User: The target is a DUF433 domain-containing protein from a Chloroflexota bacterium: MPSGNQRPEFLTEHPHIIRLQGVHGGRPIVRGTGVSVQTIVALFKQNVSPEQIVEDYDGDLTFAQVYDALSYYYDHPGEIDQYLEENRAALEQGWQPPVSS

The starting binder is a nanobody, numbered sequentially: QVQLVESGGGSVQAGGSLRLSCAASGTTTSIHVMGWFRQAPGKEREGVAALEVVEGGRYYADSVKGRFTVSLDNAKNTVYLQMNSLKPEDTALYYCAARRGFLGGWDRPEEYDYWGQGTQVTVSA

This is the structural model for those sequences.
Amino acid sequence: MPSGNQRPEFLTEHPHIIRLQGVHGGRPIVRGTGVSVQTIVALFKQNVSPEQIVEDYDGDLTFAQVYDALSYYYDHPGEIDQYLEENRAALEQGWQPPVSS
Amino acid sequence: QVQLVESGGGSVQAGGSLRLSCAASGTTTSIHVMGWFRQAPGKEREGVAALEVVEGGRYYADSVKGRFTVSLDNAKNTVYLQMNSLKPEDTALYYCAARRGFLGGWDRPEEYDYWGQGTQVTVSA
Repeated sequence: MPSGNQRPEFLTEHPHIIRLQGVHGGRPIVRGTGVSVQTIVALFKQNVSPEQIVEDYDGDLTFAQVYDALSYYYDHPGEIDQYLEENRAALEQGWQPPVSS
Repeated sequence: QVQLVESGGGSVQAGGSLRLSCAASGTTTSIHVMGWFRQAPGKEREGVAALEVVEGGRYYADSVKGRFTVSLDNAKNTVYLQMNSLKPEDTALYYCAARRGFLGGWDRPEEYDYWGQGTQVTVSA
């Protein structure tokens, strides 16, 4: 009988940040949540404060988790910035604006 | 919290096209996935398509691949479902849904936190 809880966790040096095989492409996430580091970073770069992020997630994220995700970013800016560029391209690939001509 | 409003439903002949819209309002910064589900009379609600609104991942049921396209207009917090080559089997009530986070299961209704009221799509032979 196979167990239902067999996703390997890969730890990072940041206590709240892990990777899960098959989740977000193996990209870093906040442990125990479905929220990726790159998402928190994207919000922060759009001038959404850590306080507002915590409030908007309505108990799904703590201050420690949000600040640890930002700390991960500043230890790995090239990695996360590459993910954000990949995201932008992926979102634009499917977007079709109203016909103007 | 988050409110979802669908539009664009209607009646069309087989082979036709429709474009559904889902406008999100409220605390939309916490939304990670927006998805489309449908329910035909006497059937279970099933996943049709979904979009990861940050990472751009797109997911489709096998029955709609190549015919339906999901897309996002970030400036309007609006997700679209372009439905082409429509078949009578596509007749259903279509729901928009949104969720705060993603650990897989794009097509599992129980994983979604917010739901619209639905818009009817009817495809006649």

Reply: Every structure and binding effect described here is computed, not measured.

User: Binder Leu51 grazes target Leu91, and binder Leu103 rests on target Thr33 and Gly34. How do L51A and L103P alter predicted recognition?

Reply: Predicted recognition worsens sharply, with no reliable binding arrangement. Proline may distort the CDR3 loop, but either replacement could be responsible.

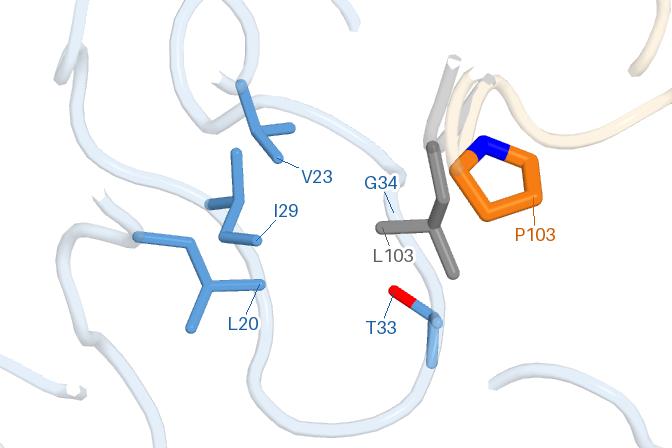
L103P near target Thr33 and Gly34, with the old side chain gray, the new orange and target residues blue. The close-ups each come from a single predicted structure, whose polar contacts are dashed; the description keeps to bonds found in a majority of the models.

User: Binder Phe102 hydrogen-bonds through its backbone to target His24 and Gly34. Is modelled binding impaired by F102Y with L103Y?

Reply: No, it's predicted to be roughly preserved. Tyr102 touches target His24, Gly34 and Val35 and hydrogen-bonds to Thr39, while binder Tyr103 adds target Val23. Both rings seem tolerated, but the starting design remains the template.

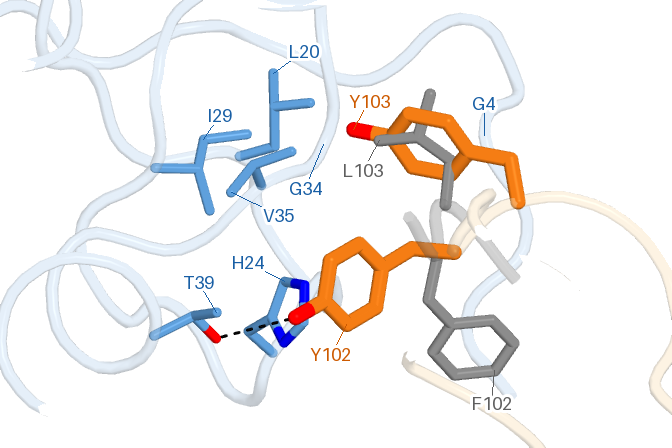
F102Y and L103Y near target His24, Gly34 and Thr39.

User: Binder Glu55, in CDR2, hydrogen-bonds to target His24 and Gln38 and touches Asn87. Is the E55T mutant a weaker or stronger predicted partner?

Reply: Much weaker in the prediction, which cannot place it convincingly. Threonine is probably too short to reach those partners.

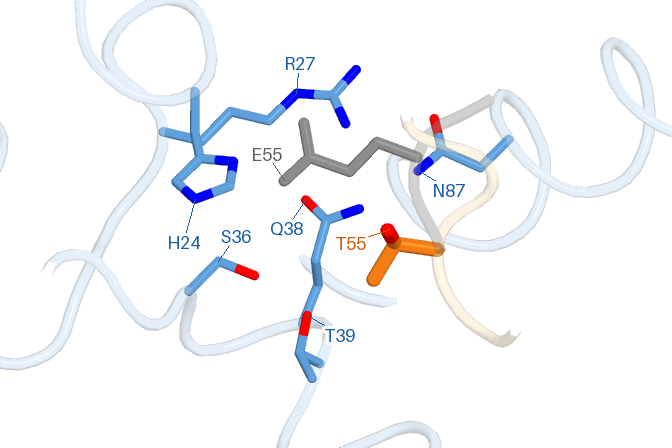
E55T near target His24, Gln38 and Asn87.

User: Binder Arg100, in CDR3, forms a salt bridge with target Asp60. Should R100T be considered a downgrade from the template?

Reply: Yes, a large predicted downgrade. No dependable complex emerges, plausibly because neutral threonine cannot pair with the aspartate's charge.

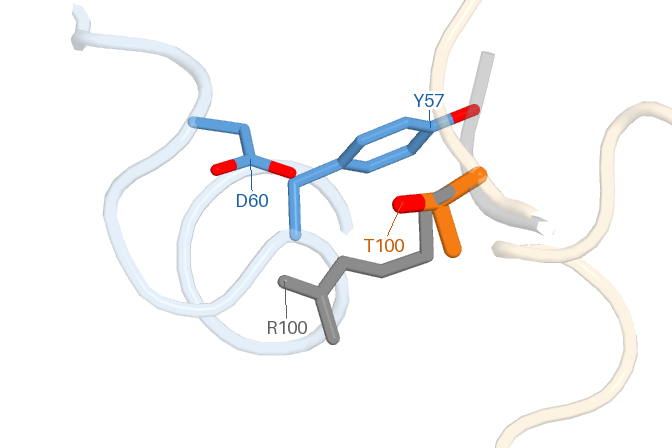
R100T laid onto the template's pose, near target Tyr57 and Asp60.

User: Binder Ser30, in CDR1, lies against target Asp56 and Tyr57. What is expected to happen to binding with S30F?

Reply: Predicted binding decreases steeply, and the binder's placement becomes uncertain. A phenyl ring probably overfills this spot.

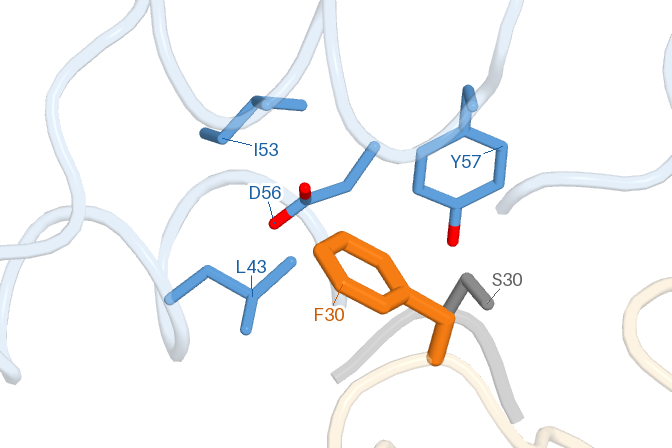
S30F near target Asp56 and Tyr57.

User: Returning to the leucines beside target Leu91, Thr33 and Gly34, do L51V and L103N make a better or worse binder?

Reply: A far worse one, the model predicts, without a trustworthy fit. Losing hydrophobic bulk may matter at either position.

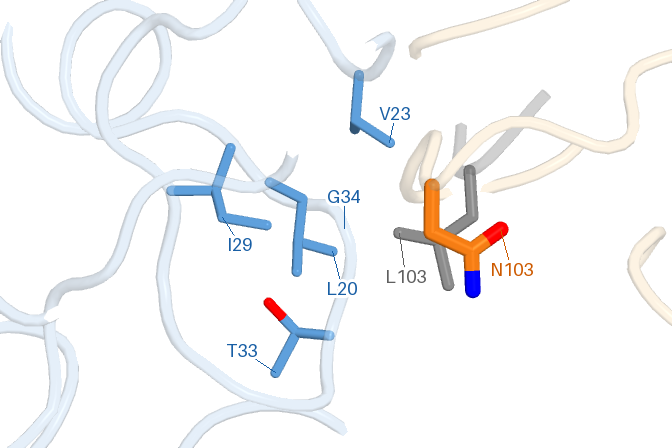
L103N near target Val23, Thr33 and Gly34.

User: Binder Val54 touches target Thr39. How does V54Q, with L103F beside target Thr33 and Gly34, alter recognition?

Reply: Predicted recognition improves, and this mutant becomes the template. Gln54 keeps target Thr39, and binder Phe103 adds target Gly4 and Val23, although binder Phe102 loses its backbone hydrogen bonds. The broader ring may cover more nonpolar surface, but neither replacement can be credited alone.

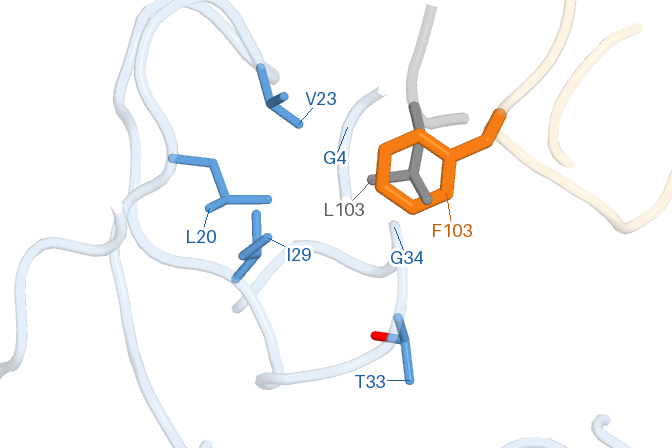
L103F near target Gly4, Val23, Thr33 and Gly34.

User: Binder Ser30 now hydrogen-bonds to the backbone of target Asp56 and touches Tyr57. Is modelled binding impaired by S30A?

Reply: Not at all; it's predicted to be enhanced, so Ala30 joins the template. It still touches target Tyr57, suggesting that a small nonpolar group suits this spot better than a hydroxyl.

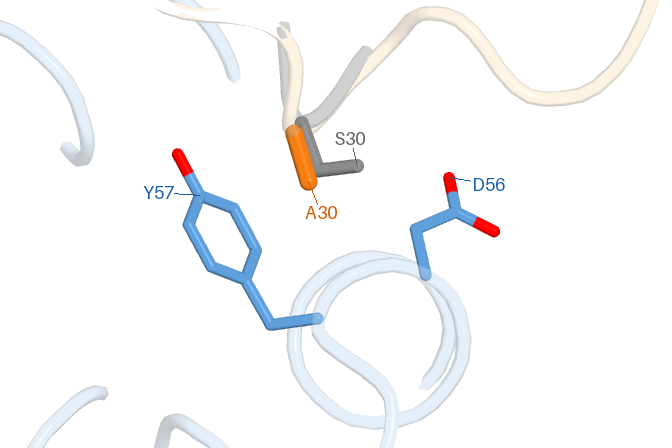
S30A near target Asp56 and Tyr57.

User: Binder Phe102 now touches target Met1, Pro2, Val23 and His24, and binder Gly104 shares a backbone hydrogen bond with that proline. Do F102Y and G104Y make a weaker or stronger predicted partner?

Reply: Much weaker, as modelled. Tyr102 keeps only target His24, and binder Tyr104 finds no lasting contact. Since Tyr102 is tolerated in an earlier mutant, losing glycine's flexibility is the likelier cause, though unproven.

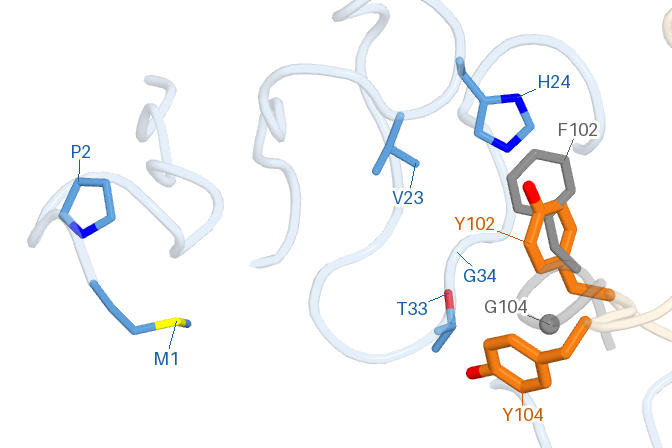
F102Y and G104Y near target Met1, Pro2 and His24.

User: Binder His32 touches target Val35 and Tyr57, hydrogen-bonding to the latter. Should H32D count as a downgrade?

Reply: No, a predicted upgrade, and the template adopts it. Asp32 keeps its bond to target Tyr57 but leaves Val35. The binder shifts, bringing its Ala30, Glu55 and Arg100 against target Asp56, Gln38 and Tyr57, respectively, while losing contacts at the target's N-terminus. The smaller side chain may allow closer seating.

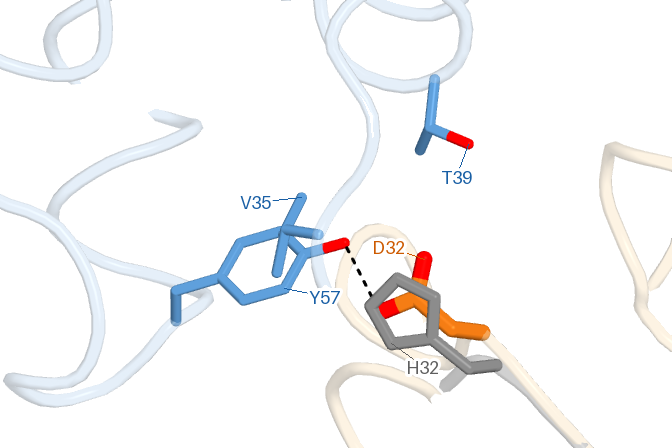
H32D near target Val35 and Tyr57.

User: Binder Glu55 now hydrogen-bonds to target His24, Ser36 and Gln38, and binder Arg58 to the backbone of target Ala90 and Leu91. What is expected with E55A and R58G?

Reply: Computed binding decreases greatly. Ala55 hydrogen-bonds only through its backbone, to target Gln38 and Asn87, and binder Gly58 has no persistent partner. Both lost polar side chains may contribute.

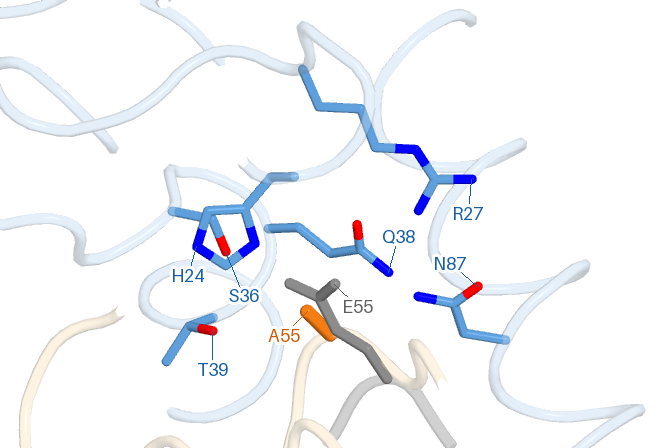
E55A near target His24, Ser36 and Gln38.

User: Binder Arg100 meets target Tyr57 and Asp60, while binder Phe103 covers target Leu20, Val23, Thr33 and Gly34. Do R100K and F103L make a better or worse binder?

Reply: Neither; it's predicted to stay comparable, and the template stands. Lysine keeps the salt bridge and hydrogen-bonds to the backbone of target Tyr57, while leucine gives up target Leu20 and Val23. Positive charge seems to be what matters at position 100.

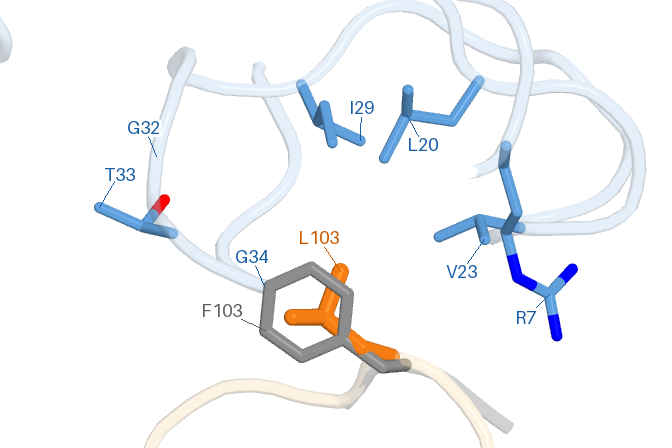
F103L near target Leu20, Val23, Thr33 and Gly34.

User: Binder Ala30 sits against target Asp56 and Tyr57, and binder Gly56 brushes target Ala90 and Leu91. How do A30I and G56Y alter recognition?

Reply: Predicted recognition worsens severely, leaving no credible docking. Crowding at position 30 would agree with S30F, though the tyrosine could also interfere.

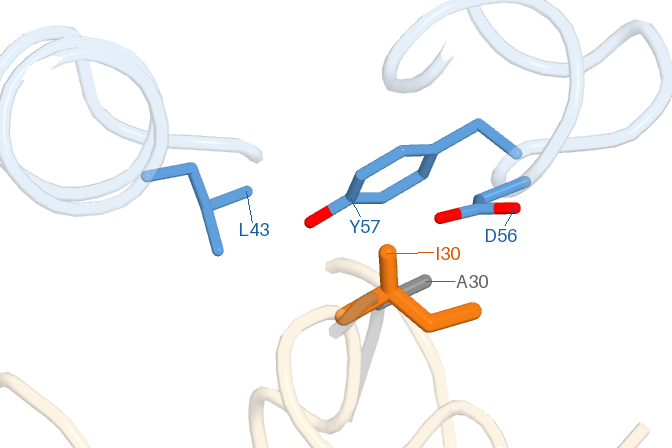
A30I near target Leu43, Asp56 and Tyr57.

User: Is modelled binding impaired by G56Q alone, at that glycine beside target Ala90 and Leu91?

Reply: Yes, it's predicted to be impaired. Gln56 reaches target Glu86 and Ala90, but binder Glu55 and Arg58 lose hydrogen bonds to target Gln38 and Ala90, respectively. A side chain here may displace its CDR2 neighbours.

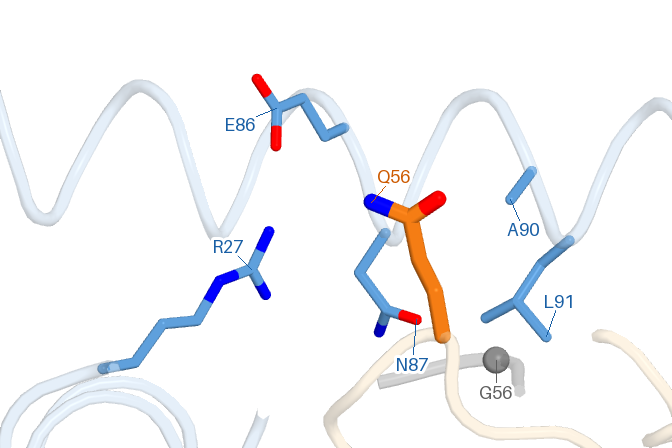
G56Q near target Glu86 and Ala90.

User: Binder Thr27 touches target Asp56, and binder Arg100 pairs with target Asp60. Do T27H and R100Y make a weaker or stronger predicted partner?

Reply: Far weaker, by prediction, with no well-defined complex. Losing the salt bridge is a likely cause, as with R100T, though His27 may contribute.

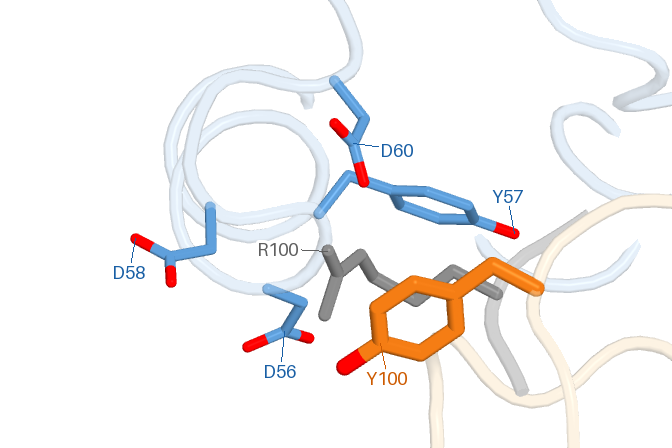
R100Y near target Tyr57 and Asp60.

User: In this template, binder Phe102 again hydrogen-bonds through its backbone to target His24 and Gly34. Is F102D a downgrade?

Reply: Yes, a predicted downgrade. Asp102 keeps those bonds, so the contacts don't explain it.

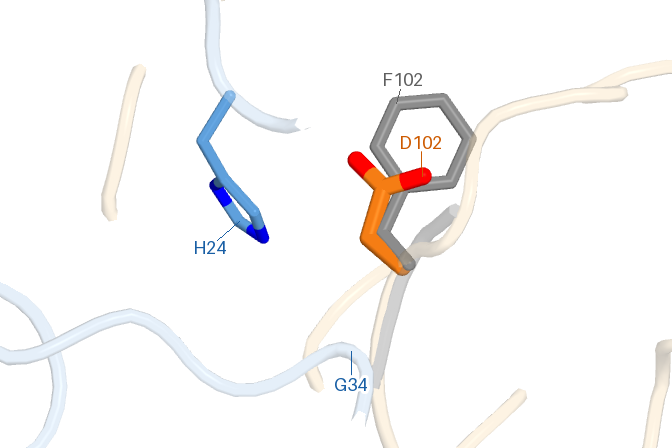
F102D near target His24 and Gly34.

User: Binder Gln54 rests on target Thr39. What is expected to happen to binding with Q54Y?

Reply: Predicted binding stays about level, and the template keeps Gln54. Tyrosine touches target Thr39 and also Leu43, suggesting spare room but little reward for filling it.

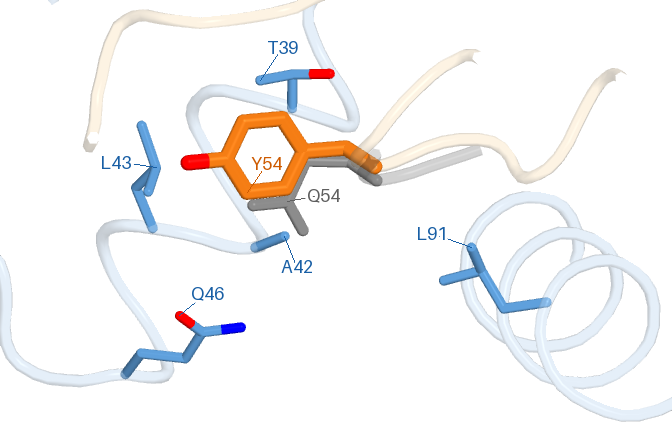
Q54Y near target Thr39 and Leu43.

User: Which design is best overall?

Reply: The one carrying S30A, H32D, V54Q and L103F, predicted to bind far better than the start, in a confidently modelled complex: QVQLVESGGGSVQAGGSLRLSCAASGTTTAIDVMGWFRQAPGKEREGVAALEVQEGGRYYADSVKGRFTVSLDNAKNTVYLQMNSLKPEDTALYYCAARRGFFGGWDRPEEYDYWGQGTQVTVSA

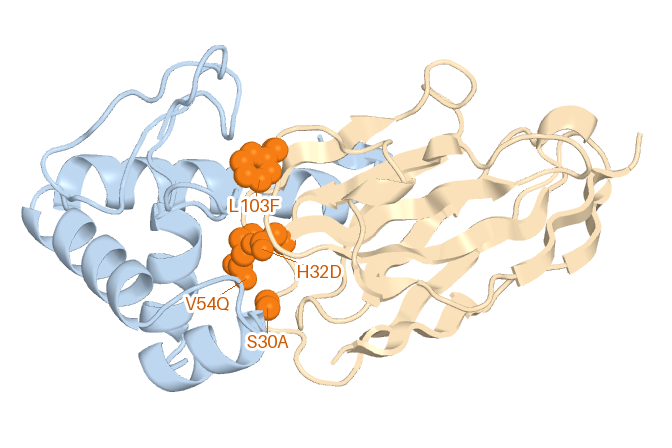
The final complex, with the target pale blue, the binder pale orange and the replaced side chains as orange spheres.

User: What does this target want from a binder?

Reply: Around target Asp56, Tyr57 and Asp60, the predictions favor a binder with small alanine at 30, hydrogen-bonding aspartate at 32 and a positive charge at 100. In CDR2 they favor Glu55, reaching target His24, Ser36 and Gln38, with binder Gly56 and probably Arg58 retained; position 54 is more permissive. In CDR3 they favor an aromatic residue at 102, and phenylalanine or leucine at 103 against target Thr33 and Gly34.

They disfavor bulk at binder positions 30 and 56, shortening Glu55, neutralising position 100, aspartate at 102 and, less certainly, replacing Gly104.